# Side-chain changes in a minibinder against a guanylate kinase-like protein

The target is a guanylate kinase-like domain-containing protein from Eubacteriales.

Target sequence: MLKNLYLICGKSGSGKTWIVDKLHNEYNYKVLKSYTTRPKRHPSDNDHIYVSLSNYYIDKENDGIAADTYFNKNFYWSRHAQLLESELYVIDKKGIETLVSSENIDRKFVVIYIKCSEEKRIEHMRMRGDKQKDIYERLSNDEKEFVGIEHFADFIVNGNYDEKWQTVKNIIDKCEKVS

Starting binder sequence: MDELKKIGKKVLDEYLEKEGYKLSEIIEFNPVENFDFIYVSFFAEKDGKLYMGKMKVDKEGNYEVKIYEV

In silico complex, binder last:
Amino acid sequence: MLKNLYLICGKSGSGKTWIVDKLHNEYNYKVLKSYTTRPKRHPSDNDHIYVSLSNYYIDKENDGIAADTYFNKNFYWSRHAQLLESELYVIDKKGIETLVSSENIDRKFVVIYIKCSEEKRIEHMRMRGDKQKDIYERLSNDEKEFVGIEHFADFIVNGNYDEKWQTVKNIIDKCEKVS
Amino acid sequence: MDELKKIGKKVLDEYLEKEGYKLSEIIEFNPVENFDFIYVSFFAEKDGKLYMGKMKVDKEGNYEVKIYEV
Repeated sequence: MLKNLYLICGKSGSGKTWIVDKLHNEYNYKVLKSYTTRPKRHPSDNDHIYVSLSNYYIDKENDGIAADTYFNKNFYWSRHAQLLESELYVIDKKGIETLVSSENIDRKFVVIYIKCSEEKRIEHMRMRGDKQKDIYERLSNDEKEFVGIEHFADFIVNGNYDEKWQTVKNIIDKCEKVS
Repeated sequence: MDELKKIGKKVLDEYLEKEGYKLSEIIEFNPVENFDFIYVSFFAEKDGKLYMGKMKVDKEGNYEVKIYEV
């Protein structure tokens, strides 16, 4: 188990999920799988833990939610217990702000922002089949969501995908060798 | 761009020397806002301890730095 929980953020199409998947597959890092009320899109959809709306409110009433967001009529959230069991967590800036301001989490965080040009992000979203209208909505939301992220993050990671994931791996290795 | 990176590297080296750190590694140079300033992310060592840091540097060499023991 790593000492830190690495909070990985980036705008839509930045490649943040690809980087985290690569690190999981190559090094067996434990990736936090968030809960969602969104139904599975297909049988092999395993990006989340798919549960009912009543599960969300139970977790909320039990003060068990670490961070949550509401997107496209669905809730996405993490539980406090998951923060203690995970090593990588793909999360937005608002969620990070919630976590780092919390006094009751016995885990250190390292915030890594995956930077990617707008042109490249649009290309990636088109390649995965996103509709043009949805791409524009994501671009607009991301500009508001990520205001100040470069000042806020501990590390800003740029470059092509091979450079980005290797840089993230190097950051983790450096931070974890301190013992 | 290359000039701003040079300024960032120079200011970082001067800061680290003044404060008693030894540069371990520069992780990234990240120019922002029409290249008005640059972020430099790094690791540095002092008294056998490792620190992670990020410095914001403008074209005139003014800077802000955050540095934390890892």

Every structure and outcome below reflects how a computational model sees the interface, and none comes from an experiment.

## Round 1: Glu33Asp + Tyr68Arg

With Glu33Asp + Tyr68Arg, the binder ranks better than the starting design and becomes the running best. Tyr68, on the binder's fourth strand, has no lasting contact with the target. Arginine there forms a salt bridge with target Asp154 and a hydrogen bond to the backbone of target Phe109. Binder loop position 33 finds no steady partner with either acid, so the arginine is the likelier source of the gain, though it is not tested alone.

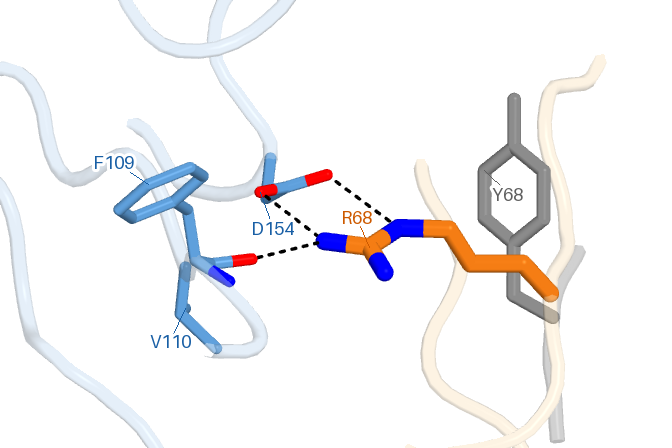
Tyr68Arg beside target Phe109, Val110 and Asp154, with the old side chain gray, the new one orange and target residues blue. The close-ups each come from a single predicted structure, whose polar contacts are dashed; only those that persist from model to model count as bonds in the text.

## Round 2: Ser24Asp + Val32Phe + Arg68Tyr

Ser24Asp + Val32Phe + Arg68Tyr scores below the running best. On the binder's first strand, Asp24 replaces a hydrogen bond to target Lys174 with a salt bridge, while Phe32 in the loop leans against target Glu150. Restoring Tyr68, however, gives up the bonds to target Phe109 and Asp154, a loss that plausibly outweighs the new contacts.

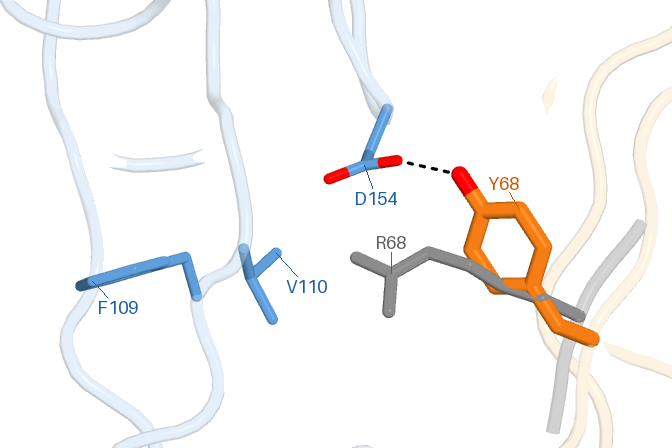
Arg68Tyr beside target Phe109, Val110 and Asp154.

## Round 3: Glu25Asp + Lys66Ala

Glu25Asp + Lys66Ala ranks about level with the running best and is not kept. Binder Glu25 hydrogen-bonds to Asn170 and pairs with Lys174 on a target helix, whereas the shorter aspartate only grazes them. On the fourth strand, Ala66 loses the lysine's hydrogen bonds to the backbone of target His151 and Phe152. These polar links appear dispensable here, perhaps because water can replace them.

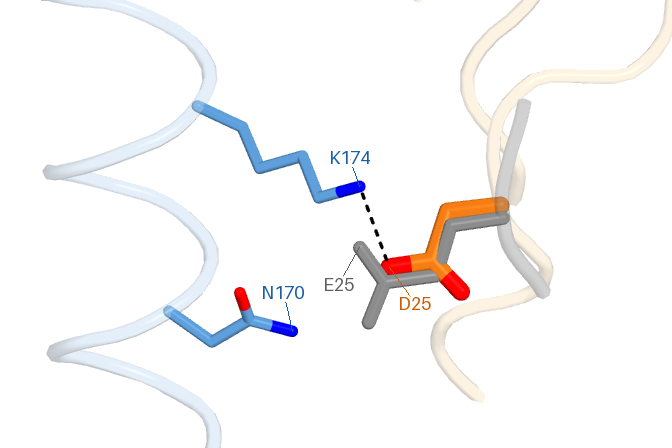
Glu25Asp near target Asn170 and Lys174.

## Round 4: Asn30Ala

Asn30Ala leaves the ranking essentially unchanged, so the running best stands. Alanine at this first-strand position still touches target Ile156 but cannot hydrogen-bond to its backbone or to target Asn158. Binder Ser41 now bonds to the Ile156 backbone, which may compensate.

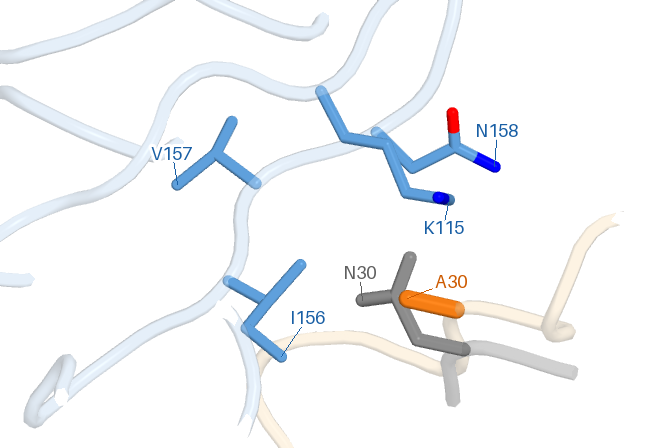
Asn30Ala among target Lys115, Ile156, Val157 and Asn158.

## Round 5: Glu64Gly + Arg68Tyr

Glu64Gly + Arg68Tyr makes a poorer predicted binder. Binder Glu64 only brushes target His151, so glycine removes little contact, although its flexibility may weaken the fourth strand. Tyr68 again forfeits the links to target Phe109 and Asp154. Both variants that remove Arg68 rank worse, which supports its value without isolating it.

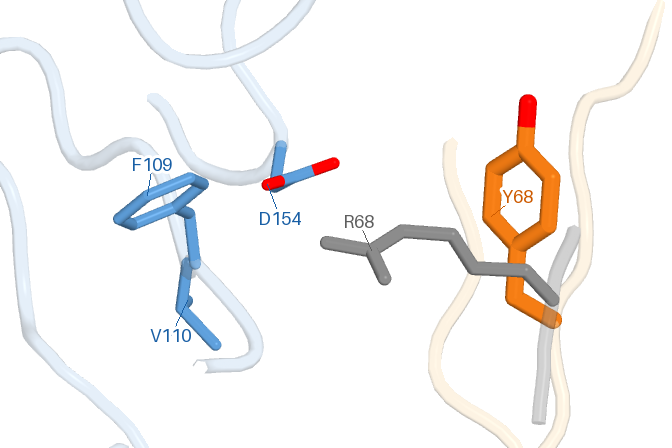
Arg68Tyr with target Phe109, Val110 and Asp154.

## Round 6: Glu28Asp + Asn30Ala + Val32Ser

The design with Glu28Asp + Asn30Ala + Val32Ser is predicted to bind more tightly, and all three changes carry forward. Glu28, on the binder's first strand, only skims the target, but the shorter Asp28 settles against target Asn158 and hydrogen-bonds to its backbone. Binder Ala30 lies against target Ile156 and Asn158, and binder Ser41 again takes up the Ile156 backbone. In the loop, Ser32 has no steady partner.

Since Asn30Ala alone is neutral, the gain presumably involves one or both of the other changes. The contacts point toward Asp28, though replacing a largely unused hydrophobic valine could also help.

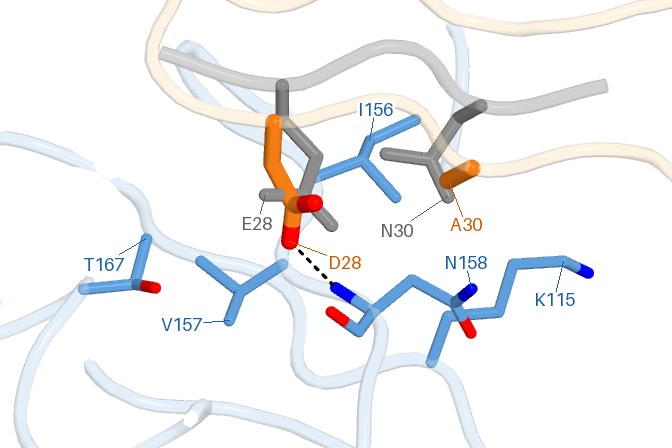
Glu28Asp and Asn30Ala near target Lys115, Ile156, Val157, Asn158 and Thr167.

## Round 7: Lys54Ala

Lys54Ala scores above the running best and takes its place. Lys54, on the binder's third strand, hydrogen-bonds to the backbone of target Glu150, His151 and Ala153. Alanine gives up those bonds and keeps only the contact with target Ile156. Elsewhere, binder Asp28 reaches target Thr167, and binder Asp33 meets target Ser117 and bonds to the backbone of target Glu118.

One reading is that the long, charged lysine is costly to bury, and that a methyl group lets the binder seat more comfortably. A side chain rich in hydrogen bonds is not necessarily an asset.

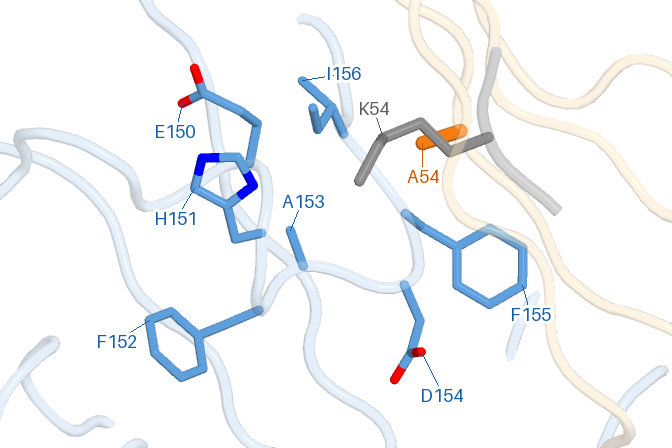
Lys54Ala beside the target segment from Glu150 to Ile156.

## Round 8: Ile27Lys + Phe43Ala + Leu50Met

Ile27Lys + Phe43Ala + Leu50Met ranks far worse, and the binder can no longer be placed reliably. In the running best, Phe43 on the second strand nestles among target Phe155, Ile171, Lys174 and Cys175. Binder Ile27 also touches Ile171, and binder Leu50 meets target Lys174 and Val178. Removing the ring and putting a charge beside it probably disrupts this hydrophobic cluster, though the three effects cannot be separated.

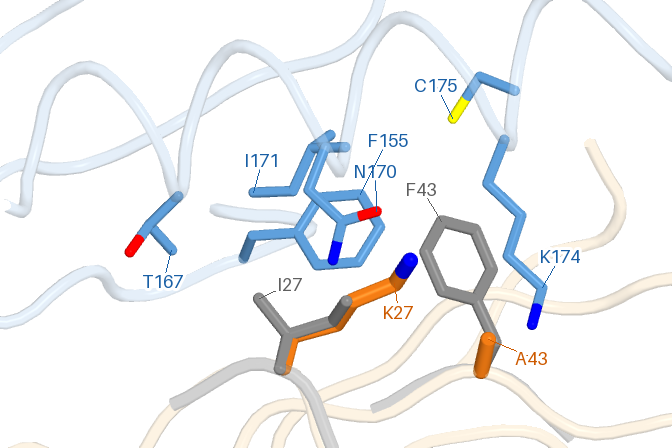
Phe43Ala and Ile27Lys, laid onto the earlier design's pose, near target Phe155, Ile171, Lys174 and Cys175.

## Round 9: Met52Phe

Met52Phe is expected to hurt binding. Met52, on the binder's third strand, lies across target Val110, Asp154 and Phe155. Phenylalanine keeps the latter two but trades Val110 for target Cys175, while binder Lys66 loses its close fit against target His151 through Ala153. A flexible chain seems to follow this surface better than a rigid ring.

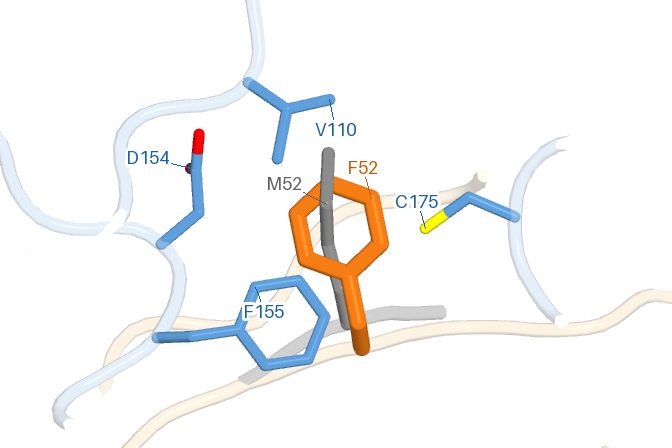
Met52Phe among target Val110, Asp154, Phe155 and Cys175.

## Round 10: Ser41Arg + Phe43Trp + Gly53Asp

Ser41Arg + Phe43Trp + Gly53Asp scores far below the running best and yields no trustworthy arrangement of the complex. Binder Ser41 and Phe43 both sit against target Phe155, so their larger replacements may crowd the center of the interface. Asp53 adds a charge on the third strand where there was no side chain. Any of these could be responsible.

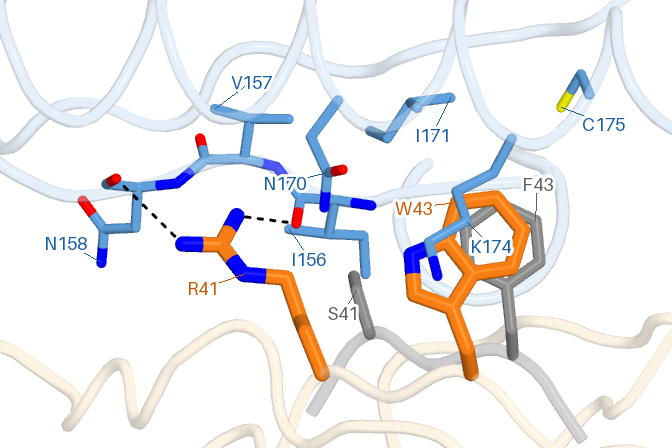
Ser41Arg and Phe43Trp near target Ile156, Val157, Asn158, Ile171, Lys174 and Cys175.

## Round 11: Ser24Asn + Asp33Glu + Met52Phe

With Ser24Asn + Asp33Glu + Met52Phe, the design is predicted to bind far more weakly. Binder Asn24 retains the hydrogen bond to target Lys174, and binder Glu33 retains the contacts with target Ser117 and Glu118. Phe52 again exchanges target Val110 for Cys175, while binder Ser41 and Leu50 lose touch with target Phe155 and Lys174, respectively. The drop exceeds that of Met52Phe alone, suggesting that the other changes add a cost, which their own contacts do not explain.

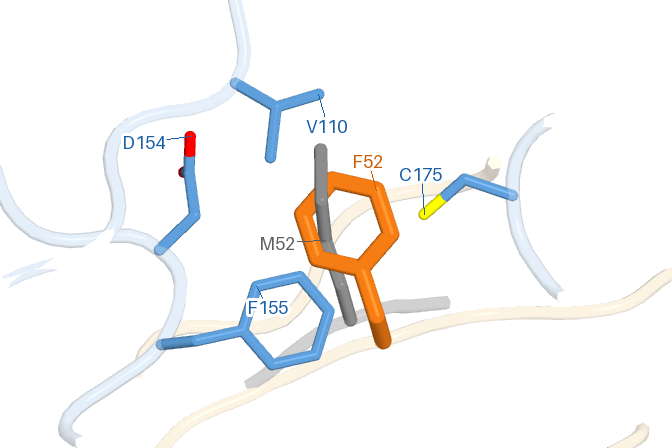
Met52Phe with target Val110, Asp154, Phe155 and Cys175.

## Round 12: Phe43Tyr

Phe43Tyr ranks far worse, leaving the binder's position on the target uncertain. The only addition is a hydroxyl on the ring that sits among target Phe155, Ile171, Lys174 and Cys175. That largely nonpolar site probably lacks either room or a hydrogen-bond partner for it. This single change shows how sensitive binder position 43 is, and suggests that losing phenylalanine could also account for rounds 8 and 10.

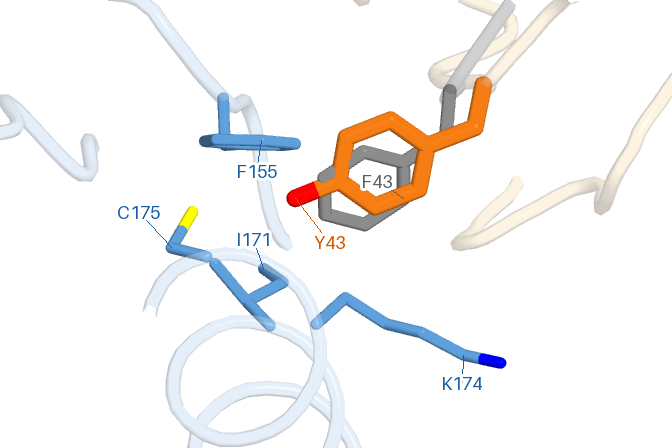
Phe43Tyr among target Phe155, Ile171, Lys174 and Cys175.

## Round 13: Pro31Asp + Leu50Tyr + Lys66Glu

Pro31Asp + Leu50Tyr + Lys66Glu gives a poorer predicted binder. Binder Glu66 hydrogen-bonds to target His151 but loses the salt bridge to target Asp154. Alanine was tolerated here in an earlier design, so repulsion between the acids is a likelier problem than the absence of lysine. Binder Tyr50 keeps target Val178 but loses Lys174, and binder Phe43 parts from target Ile171, which may matter as much. Binder Asp31, like proline, only grazes target Lys115.

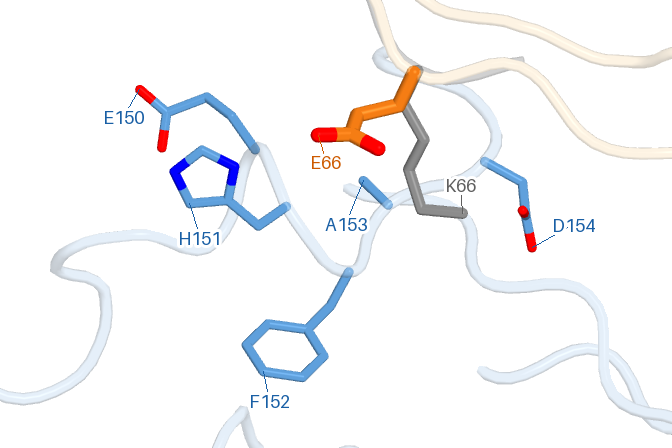
Lys66Glu beside the target segment from Glu150 to Asp154.

## Round 14: Ala30Val + Asp33Gln + Tyr39Phe

Ala30Val + Asp33Gln + Tyr39Phe scores about the same as the running best and is not adopted. Binder Val30 adds contact with target Ile156 and Val157. Binder Gln33 keeps the bond to the target Glu118 backbone, leaves target Ser117 and bonds to target Glu119. On the second strand, Phe39 covers target Lys115, Glu150 and Ile156 just as tyrosine does, so the hydroxyl appears unnecessary.

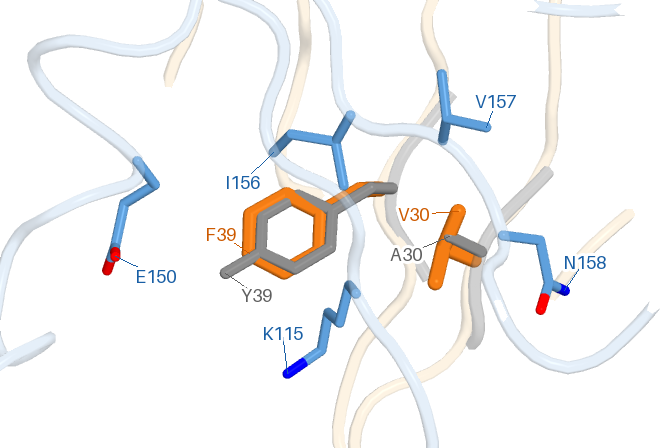
Ala30Val and Tyr39Phe near target Lys115, Glu150, Ile156, Val157 and Asn158.

## Round 15: Ile27Leu + Asp28Phe + Asp33Ser

Ile27Leu + Asp28Phe + Asp33Ser is expected to hurt binding greatly. Binder Leu27 still meets target Ile171 and adds Phe155. Binder Phe28 rests against target Asn158 and Gly159 but cannot make the aspartate's hydrogen bond, and the backbone of binder Phe29 also loses its bond to Asn158. In the loop, Ser33 lets go of target Ser117 and Glu118. Losing these polar anchors together is a plausible cause, although no single change is isolated.

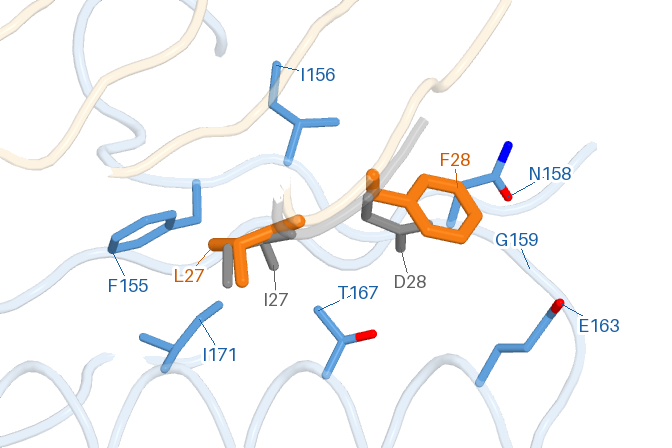
Asp28Phe and Ile27Leu near target Phe155, Asn158, Gly159, Thr167 and Ile171.

## The final design and what the target favors

The best design overall comes from round 7 and carries Glu28Asp + Asn30Ala + Val32Ser + Glu33Asp + Lys54Ala + Tyr68Arg. It ranks far better than the start, and its interface is predicted with confidence.

Final binder sequence: MDELKKIGKKVLDEYLEKEGYKLSEIIDFAPSDNFDFIYVSFFAEKDGKLYMGAMKVDKEGNYEVKIREV

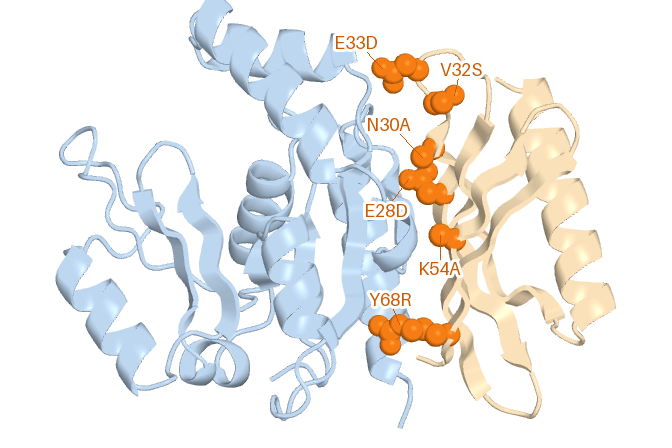
The final complex, with the target pale blue, the binder pale orange and side chains that differ from the start as orange spheres.

The predictions favor a binder sheet with a closely fitted hydrophobic center over target Phe155 and the helix bearing Ile171, Lys174 and Cys175. Binder position 43 does best with phenylalanine and position 52 with flexible methionine, flanked by aliphatic Ile27 and Leu50. Beside target Ile156, alanine is preferred to lysine at binder position 54, and small, polar Ser41 bonds to the target backbone.

Around this center, the favored designs have polar anchors, though the evidence comes from combined changes. Binder Arg68 engages target Asp154 and Phe109, binder Asp28 engages target Asn158, and binder Asp33 reaches target Ser117 and Glu118. Binder positions 25, 30 and 39 appear to accept modest substitutions.

The predictions argue most directly against a ring hydroxyl at binder position 43 and phenylalanine at 52. Less directly, they disfavor resizing the side chain at 43, adding bulk at 28, 41 or 50, placing charge at 27 or 53, and setting an acid at 66 near target Asp154.